# Side Chains at the Interface: A Minibinder for a GrpB Family Protein

The target, a bacterial GrpB family protein: MTAAHPNYRIVEHDPAWAAVFTAERERLAMALGLPPGRIEHIGSTAVPRLGAKPIVDIMAGAESEADYARHASPLAALGYEDRGETVPGTRYIRKAGPPRVNLHLTVFEAPFWVDHLLFRDFLREHGETAREYERLKRRILAEVGPDPPAYNAAKEAFINSVLSRARPGGCA

The starting binder, 78 residues long: MRFGQDPQDDAMEAAWTLRNSDDPDEQREALRLLDIFLDDEEEAYDLFRFLGYSPEEAEFYRRAFAEYKEAARRARAA

Folding the sequences together gives this model.
Amino acid sequence: MTAAHPNYRIVEHDPAWAAVFTAERERLAMALGLPPGRIEHIGSTAVPRLGAKPIVDIMAGAESEADYARHASPLAALGYEDRGETVPGTRYIRKAGPPRVNLHLTVFEAPFWVDHLLFRDFLREHGETAREYERLKRRILAEVGPDPPAYNAAKEAFINSVLSRARPGGCA
Amino acid sequence: MRFGQDPQDDAMEAAWTLRNSDDPDEQREALRLLDIFLDDEEEAYDLFRFLGYSPEEAEFYRRAFAEYKEAARRARAA
């Protein structure tokens, strides 16, 4: 059996991931001319004690999509490569590692921004839910074999359940 | 509608679809997604192997990916 590529395995939480984010936040805020509060650590590496793929996800909130073009050269100078639009209104931009950094350029307070922070914040505040998320991901990947559609569907259902509980006025 | 992007998980599903779908349109879309999410052909080969492709299958699909990337590059330049 071939060993899995490091970027596709869930590893134990590494406190260094937060340090990577902090360093990149400073560089990105300066390069893009954005307040540090528009640069957020998201995804599983942003949740303490949560196992994750060793890839740091960062979200930058532009004022509008019209601003994306002016950010292209500053991002390239920092070693980021724009890979395209993966969700309407959000650019997927990447810097080689280790660890690899995925930068999601989106509009500040658009649905992508709001929902990713709600999910992150909920897991930060509900450790047992975060552990359930990790167990789910590990179980499906290991026990069923590589069945990415089933894995992604189960993950999506879990995320939607958490978001339903986290939204203002939600049934948390 | 899918919550936010996890590019590595989406890349895994695209690679799985490429091998397991009989629909040429789904195969083309899978190659398009792989071109977005993967760095290069080496990462593609490694991902295919991770998903259980034989060495021969992984090499076959690595070449298909390389051909897609070249065709897509030409289309963008035109």
């Amino acid at each position: 059996m071939t060993a899995a590529h490091p970027n596709y395995r869930i590893v134990e939480h590494d406190p260094a991931w937060a340090a990577v984010f902090t360093a990149e936040r400073e560089r990105l805020a300066m390069a893009l001319g954005l307040p540090p509060g528009r640069i957020e650590h998201i995804g599983s590496t942003a949740v303490p004690r949560l196992g994750a793929k060793p890839i740091v996800d960062i979200m930058a909130g532009a004022e509008s999509e019209a601003d994306y073009a002016r950010h292209a050269s500053p991002l390239a100078a920092l070693g980021y490569e724009d890979r395209g639009e993966t969700v309407p209104g959000t650019r997927y931009i990447r810097k080689a590692g280790p660890p690899r950094v995925n930068l999601h350029l989106t509009v500040f307070e658009a649905p992508f921004w709001v929902d990713h922070l709600l999910f992150r914040d909920f897991l930060r505040e509900h450790g047992e839910t975060a552990r359930e998320y990790e167990r789910l991901k590990r179980r499906i990947l290991a026990e069923v074999g590589p069945d990415p559609p089933a894995y992604n569907a189960a993950k999506e259902a879990f995320i939607n359940s958490v978001l339903s509980r986290a939204r203002p006025g939600g049934c948390a | 509608m899918r919550f936010g992007q996890d590019p590595q998980d989406d890349a895994m599903e695209a690679a799985w679809t490429l091998r397991n779908s009989d629909d040429p349109d789904e195969q083309r879309e899978a190659l398009r997604l792989l071109d977005i999410f993967l760095d290069d052909e080496e990462e593609a080969y490694d991902l295919f192997r991770f998903l259980g492709y034989s060495p021969e299958e992984a090499e076959f699909y690595r070449r298909a990916f390389a051909e897609y990337k070249e065709a897509a590059r030409r289309a963008r330049a035109a």

The site on the target combined a basic group of residues (Lys53, Arg83, Arg94, Arg100 and Lys155) with ring-bearing surfaces at Tyr8, Tyr92, Pro148 and Pro149. Beside these lay a helical patch formed by Asp115, His116, Ile159 and Leu163. The binder met this surface with its N-terminal loop, three helices and the loop following its second helix.

All structures and binding changes described here were computed predictions, with nothing measured in the laboratory. Each step made replacements in the current lead, the best design up to that point, and was judged against it. The starting binder was the first lead.

## Step 1: Asp9Glu + Glu43Leu

In the prediction, Asp9Glu + Glu43Leu seemed not to matter for binding, and the lead stayed as it was. In the binder's first helix, Asp9 had formed salt bridges with the target's Lys53 and Lys155. The longer glutamate kept the one to Lys155. In the third helix, Leu43 gave up the glutamate's bonds to target Tyr8 and Arg100. New contacts from binder residues 32 and 36 may have offset these losses.

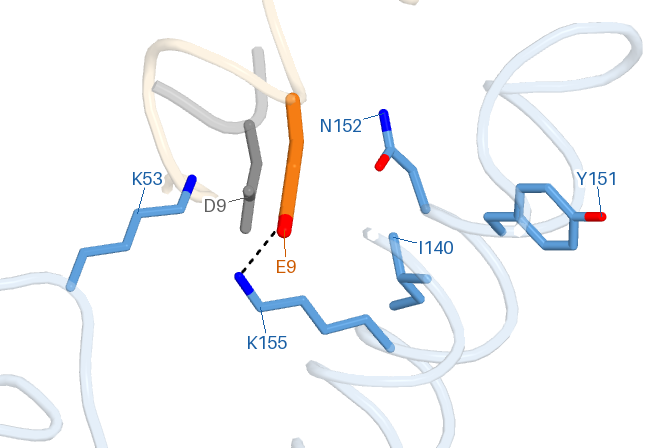
Asp9Glu near target Lys53, Tyr151, Asn152 and Lys155, with the old side chain in gray, the new one in orange and target residues in blue. Each close-up shows one of several predicted models, with close polar atoms joined by dashes; the text goes by what most predictions agree on, which may be fewer bonds.

## Step 2: Ile36Ser + Leu38Phe + Leu47Ile

Compared with the current lead, Ile36Ser + Leu38Phe + Leu47Ile produced equivalent predicted binding and was not kept. Binder residues 36 and 38 both retained backbone hydrogen bonds to target Arg83, a kind of bond that needs no particular side chain. Ser36 lost the isoleucine's packing against that arginine, however, and Phe38 lost a backbone bond to target Arg94. Ile47 rested against target Tyr8 as the leucine had.

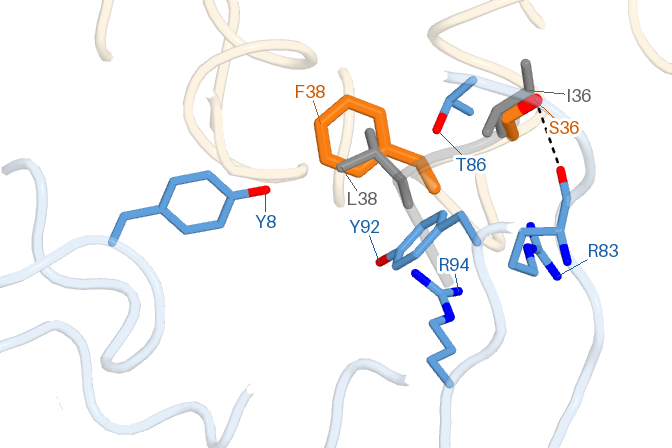
Ile36Ser and Leu38Phe with target Arg83, Thr86, Tyr92 and Arg94.

## Step 3: Gln5Arg + Met12Ile + Asp35Glu

The computed effect of Gln5Arg + Met12Ile + Asp35Glu was neutral, so the lead was unchanged. In the binder's N-terminal loop, residue 5 left target Thr86 and Val87 for Asn152 and a salt bridge with Glu156. Ile12 still met target Tyr8 and Pro148 but no longer reached Tyr151, and Glu35 lost a backbone bond to target Arg83. The gains and losses apparently balanced.

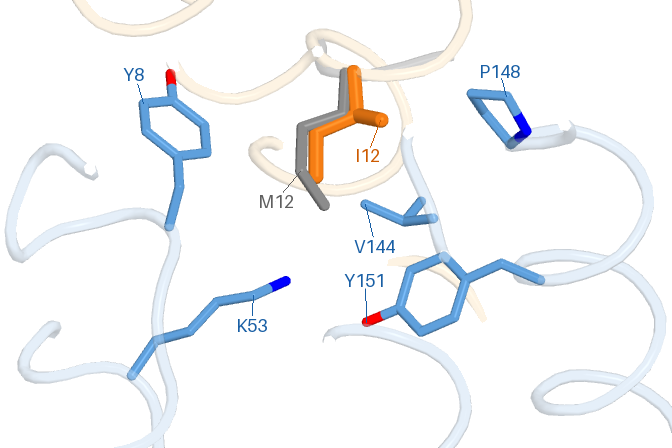
Met12Ile among target Tyr8, Lys53, Pro148 and Tyr151.

## Step 4: Arg2Asn + Asp9Lys

With Arg2Asn + Asp9Lys, the binder's predicted hold became far looser, and the pair was discarded. Binder Arg2 had lain against target Glu156, while Asp9 had bridged target Lys53 and Lys155. The variant could not be placed reliably on the target, so its contacts were unknown. Repulsion from putting a lysine between two others was a plausible cause, although the loss of Arg2 may also have contributed.

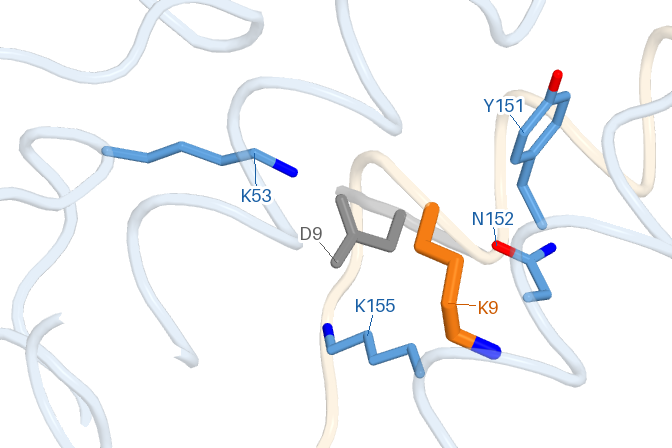
Asp9Lys with target Lys53, Tyr151, Asn152 and Lys155.

## Step 5: Asp10Glu + Met12Gln + Phe37Tyr

Asp10Glu + Met12Gln + Phe37Tyr appeared to make no difference to modelled binding and was set aside. Binder residue 10 went from grazing target Asn152 to having no stable partner. Gln12 traded contact with target Tyr151 for a hydrogen bond to Lys53, showing that a polar group could fit there. At the end of the second helix, Tyr37 preserved the phenylalanine's contacts with target Thr86, Tyr92 and Arg94.

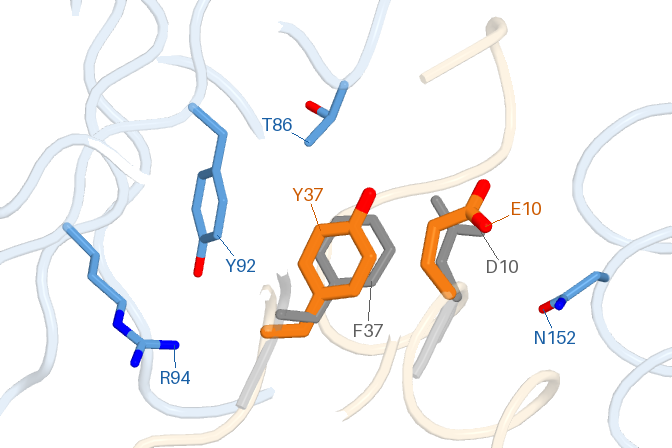
Phe37Tyr and Asp10Glu with target Thr86, Tyr92, Arg94 and Asn152.

## Step 6: Phe3Tyr + Phe37Tyr

Phe3Tyr + Phe37Tyr gave predicted binding on a par with the current lead, which stayed in place. Binder Phe3 had nestled against target Asp115, His116, Phe119, Ile159 and Leu163. Tyrosine made only a backbone hydrogen bond to His116, while Tyr37 again behaved like phenylalanine. The contacts did not explain why losing so much packing cost so little.

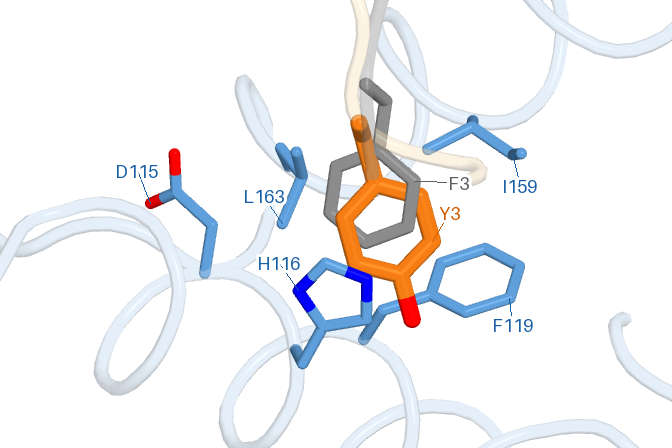
Phe3Tyr beside target Asp115, His116, Phe119, Ile159 and Leu163.

## Step 7: Asp6Ser + Gln8Glu

The predicted effect of Asp6Ser + Gln8Glu was favorable, and this design became the current lead. Near the start of the binder's first helix, Glu8 kept the glutamine's contacts with target Tyr8, Ile55 and Asn102. It lost contact with Lys53 but added a salt bridge to Arg100. Ser6 surrendered the aspartate's bridges to target Lys53 and Lys155, and binder Arg2 gained one to target Glu156.

A charge was thus removed from a lysine pair already served by binder Asp9, and another appeared beside an arginine. This may have been a better distribution, though the two replacements were not tested separately.

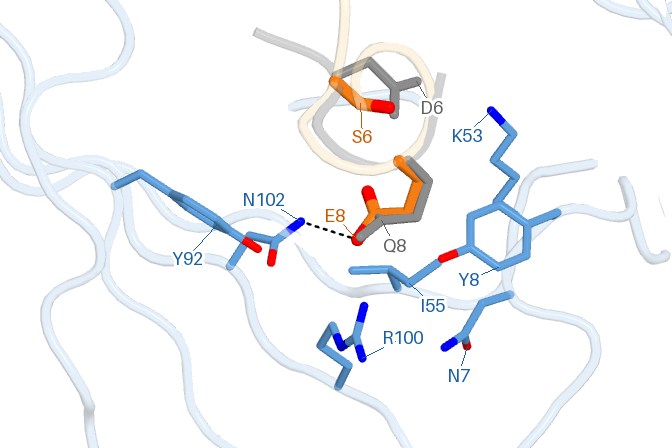
Gln8Glu and Asp6Ser with target Tyr8, Lys53, Ile55, Arg100 and Asn102.

## Step 8: Glu8Asp + Asp35Gln

Glu8Asp + Asp35Gln loosened the binder's computed hold and was dropped. Aspartate has the same charge as glutamate but is one carbon shorter. At binder position 8, it paired with target Lys53 and lost both Arg100 and Asn102. Binder Arg2 also parted from target Glu156. Since residue 35 only brushed target Arg83 before and after, the shorter reach at position 8 was the likelier cause.

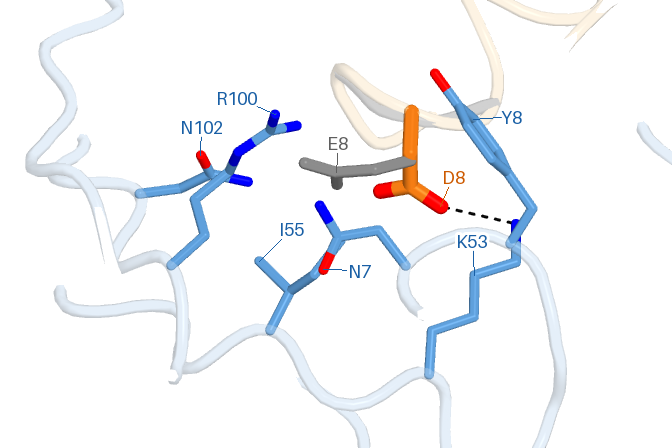
Glu8Asp among target Tyr8, Lys53, Ile55, Arg100 and Asn102.

## Step 9: Phe3Leu + Glu42Asn

Phe3Leu + Glu42Asn seemed to leave predicted binding unchanged and was not carried forward. Binder Leu3 covered the same target patch as phenylalanine (Asp115, His116, Ile159 and Leu163) and also reached Phe119, suggesting that an aromatic ring was unnecessary. Binder residue 42 lost only a faint contact with the target's N-terminus.

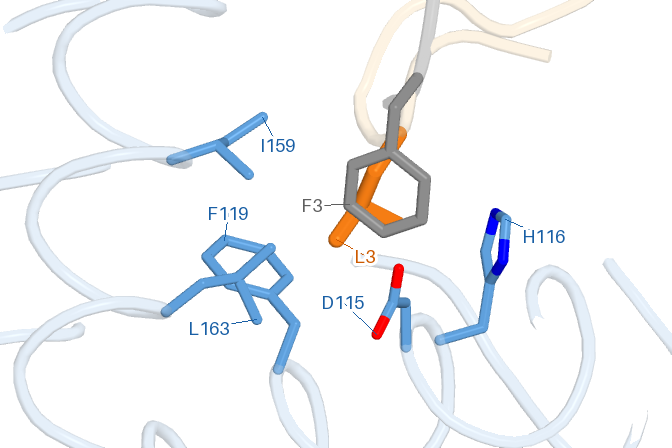
Phe3Leu against target Asp115, His116, Phe119, Ile159 and Leu163.

## Step 10: Met1His + Met12Glu + Tyr53Trp

Relative to the current lead, Met1His + Met12Glu + Tyr53Trp produced tighter predicted binding, and all three were carried forward. Binder Glu12 stayed against target Tyr8 and Pro148 and exchanged contact with Tyr151 for a salt bridge to Lys53. Glutamate plausibly suited this spot because its carbon stem could lie against the rings while its charged tip met the lysine.

Binder His1 touched target Val87 as methionine had, and binder residue 53 made no lasting contact in either form. Elsewhere, binder Arg2 spread onto target Asn152 and Ala153, and Asp39 gained a bridge to target Arg83. Glu12 offered the most direct explanation, but its share was not isolated.

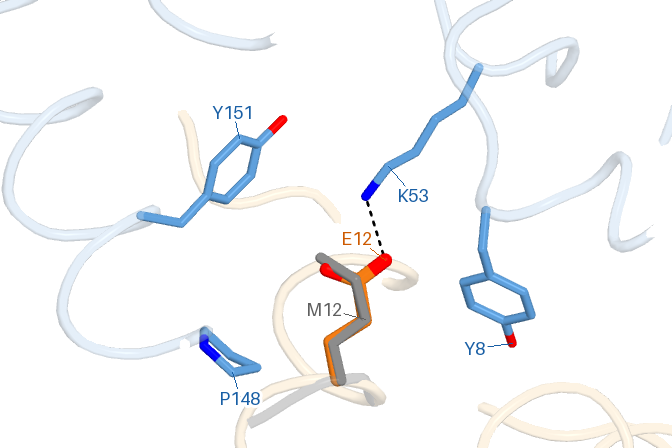
Met12Glu with target Tyr8, Lys53, Pro148 and Tyr151.

## Step 11: Glu8Ile + Gly52Val

Glu8Ile + Gly52Val was unfavorable for modelled binding and was rejected. Isoleucine could make neither of Glu8's polar bonds, to target Arg100 and Asn102. The binder shifted, leaving Ile8 against target His116. Binder loop residue 52 had no stable target contact either way, which pointed toward position 8, although replacing a flexible glycine could also have strained the loop.

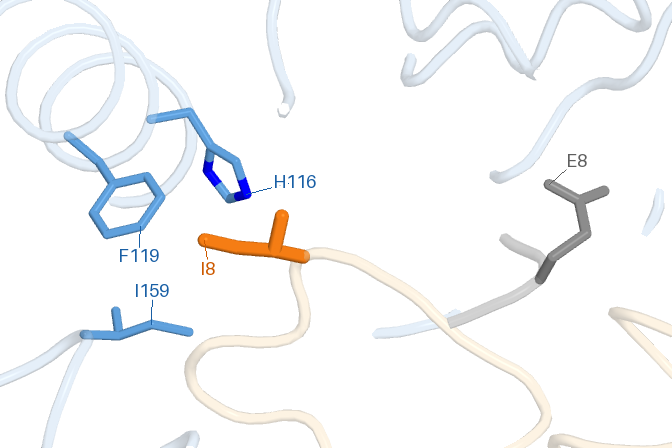
Glu8Ile with target His116, Phe119 and Ile159, the old binder superimposed on the new pose.

## Step 12: Glu8Ser + Glu13Met + Glu43Phe

After Glu8Ser + Glu13Met + Glu43Phe, the predicted hold was much looser, and the lead was retained. The binder moved, and Ser8 was left with a hydrogen bond to target Lys53. Met13 lay against target Pro148 and Pro149 without the glutamate's bond to Asn152, while Phe43 lost target Tyr8 and Arg100. Removing three acids from a binder facing a basic surface, including two partners of Arg100, probably accounted for the large loss.

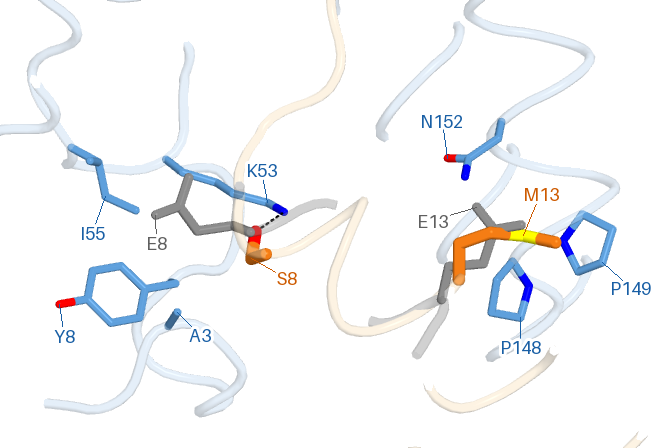
Glu8Ser and Glu13Met with target Tyr8, Lys53, Pro148, Pro149 and Asn152.

## Step 13: Glu12Trp + Leu38Asp + Asp46Glu

Glu12Trp + Leu38Asp + Asp46Glu seemed to hurt predicted binding severely and was discarded. Binder Trp12 added contacts with target Leu141 and Tyr151 but gave up the Lys53 salt bridge. Asp38 lost the leucine's backbone bonds to target Arg83 and Arg94, and neighboring Asp39 came close to the like charge of target Glu81. Binder Glu46 largely withdrew from target His5. The extra nonpolar contact apparently could not repay these losses.

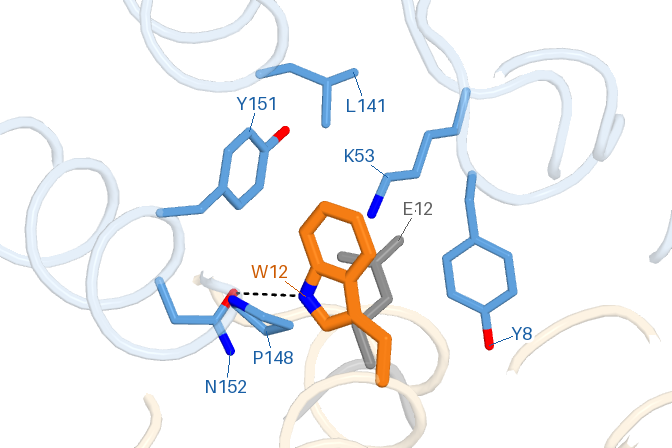
Glu12Trp among target Tyr8, Lys53, Leu141, Pro148 and Tyr151.

## Step 14: Glu43Trp + Leu51Val

Against the current lead, Glu43Trp + Leu51Val gave looser computed binding and was not kept. Binder Trp43 spread across target Ala4, His5, Pro6, Arg94 and Arg100, while residue 51 remained marginal. Glu43's bonds to target Tyr8 and Arg100 disappeared, as did those from binder Leu38 to Arg94 and Asp39 to Arg100. Leucine at 43 had been tolerated in step 1, so the bulky ring disturbing its neighbors was a better explanation than lost charge alone.

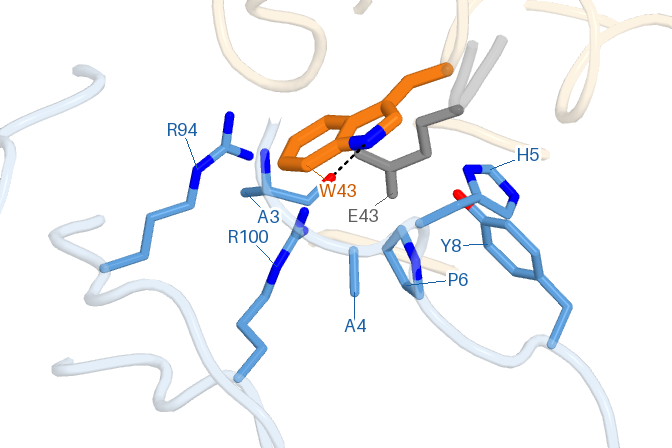
Glu43Trp with target Ala4, His5, Pro6, Tyr8, Arg94 and Arg100.

## Step 15: Arg2Tyr + Pro7Lys + Gly52Leu

The predicted effect of Arg2Tyr + Pro7Lys + Gly52Leu was unfavorable, and the lead stood. Binder Pro7, at the start of the first helix, had fitted against target Tyr92, Asn102 and His104. In a shifted pose, Lys7 retained only His104. Tyr2 lost the arginine's salt bridge to target Glu156, and Leu52 found no partner. Either lost anchor could have let the binder slide.

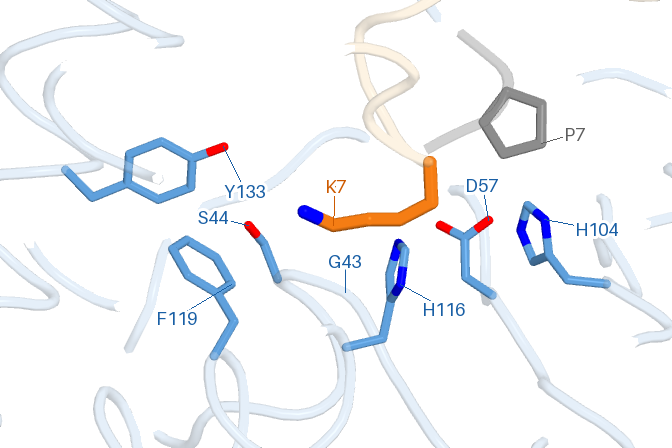
Pro7Lys with target Asp57, His104 and His116, the old binder overlaid on the new pose.

## Step 16: Pro7Gln + Asp9Asn + Glu13Leu

Pro7Gln + Asp9Asn + Glu13Leu left the modelled hold far looser and was rejected. The binder again changed position, with Gln7 moving to target Thr86, Val87, Phe112 and His116. Asn9, similar in shape to aspartate but uncharged, lost both bridges to target Lys53 and Lys155. Leu13 touched target Pro149 and Asn152 but could not reproduce the side-chain hydrogen bond. Together, the replacements seemed to unseat the first helix.

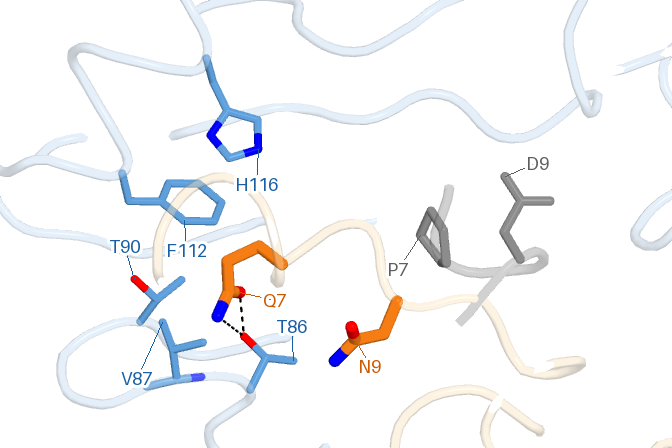
Pro7Gln and Asp9Asn with target Thr86, Val87, Phe112 and His116, the old binder superimposed on the new pose.

## Step 17: Arg2Gln + Ala11Phe + Leu38Asp

Arg2Gln + Ala11Phe + Leu38Asp appeared to harm predicted binding greatly and was dropped. Binder Gln2 lost the arginine's contacts with target Asn152, Ala153 and Glu156. Phe11 settled against target Tyr8, possibly crowding binder Glu8, which left that ring and approached the like charge of target Asp57. As in step 13, Asp38 lacked the backbone bonds to target Arg83 and Arg94, perhaps because aspartate altered the shape of the loop.

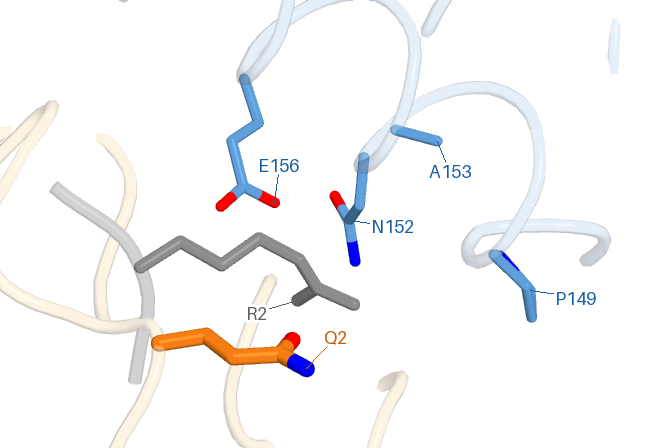
Arg2Gln near target Pro149, Asn152, Ala153 and Glu156.

## Step 18: Pro7Tyr + Glu13Ile

Pro7Tyr + Glu13Ile produced looser predicted binding than the current lead and was set aside. In a displaced pose, binder Tyr7 met target Gly43, Asp57, His104 and His116, having left Tyr92 and Asn102. Ile13 lost target Pro149 and the hydrogen bond to Asn152. Every variant replacing Pro7 shifted the binder, suggesting that the compact, rigid proline helped position the helix, though it was never replaced alone.

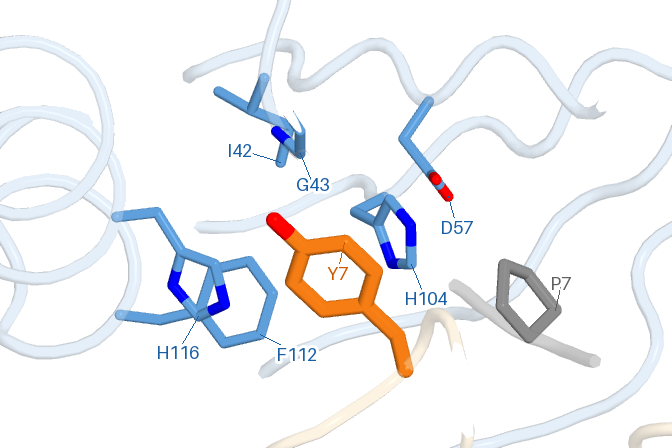
Pro7Tyr with target Gly43, Asp57, His104 and His116, the old binder overlaid on the new pose.

## The final design

The best design came from step 10 and carried Met1His + Asp6Ser + Gln8Glu + Met12Glu + Tyr53Trp. It was predicted to bind far better than the starting binder, with a confidently modelled interface.

Its sequence: HRFGQSPEDDAEEAAWTLRNSDDPDEQREALRLLDIFLDDEEEAYDLFRFLGWSPEEAEFYRRAFAEYKEAARRARAA

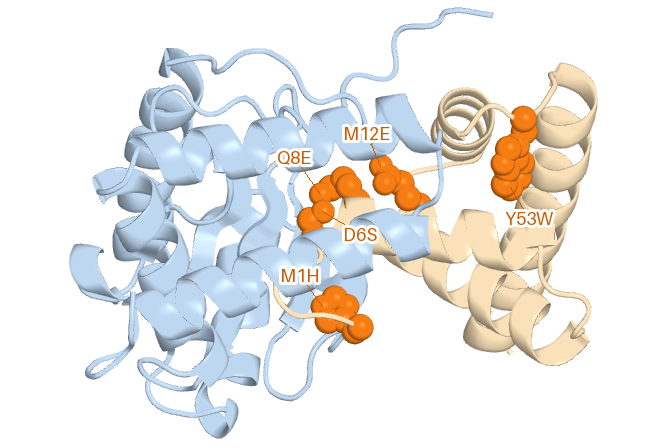
The final complex, with the target in pale blue, the binder in pale orange and side chains that differ from the start as orange spheres.

## What the predictions favor

Above all, the predictions favored well-placed acids on the binder's first helix: Glu8 reaching target Arg100 and Asn102, an acid at position 9 facing target Lys155 and Lys53, and Glu12 pairing with Lys53. Binder Glu13, bonded to target Asn152, and Pro7, seated against target Tyr92 and His104, also appeared worth keeping, as did Arg2 opposite target Glu156. These preferences were inferred from replacements made in groups.

A second anchor came from the backbone of binder residues 36 to 38 and the side chain of Asp39, which engaged the target's Arg83, Arg94 and Arg100. Binder position 37 accepted phenylalanine or tyrosine, and position 3 accepted phenylalanine, leucine or tyrosine. Binder Trp16 against target Pro148 and Pro149, and Phe50 against target His5 and Tyr8, supplied ring packing but were never varied.

The predictions disfavored designs with a shorter or nonpolar residue at binder position 8, no negative charge at 9, no arginine at 2 or no proline at 7. The same held for designs with a nonpolar residue at 13, aspartate at 38, tryptophan at 12 or a large ring at 43. On this surface, added bulk generally did not make up for lost, well-positioned polar bonds.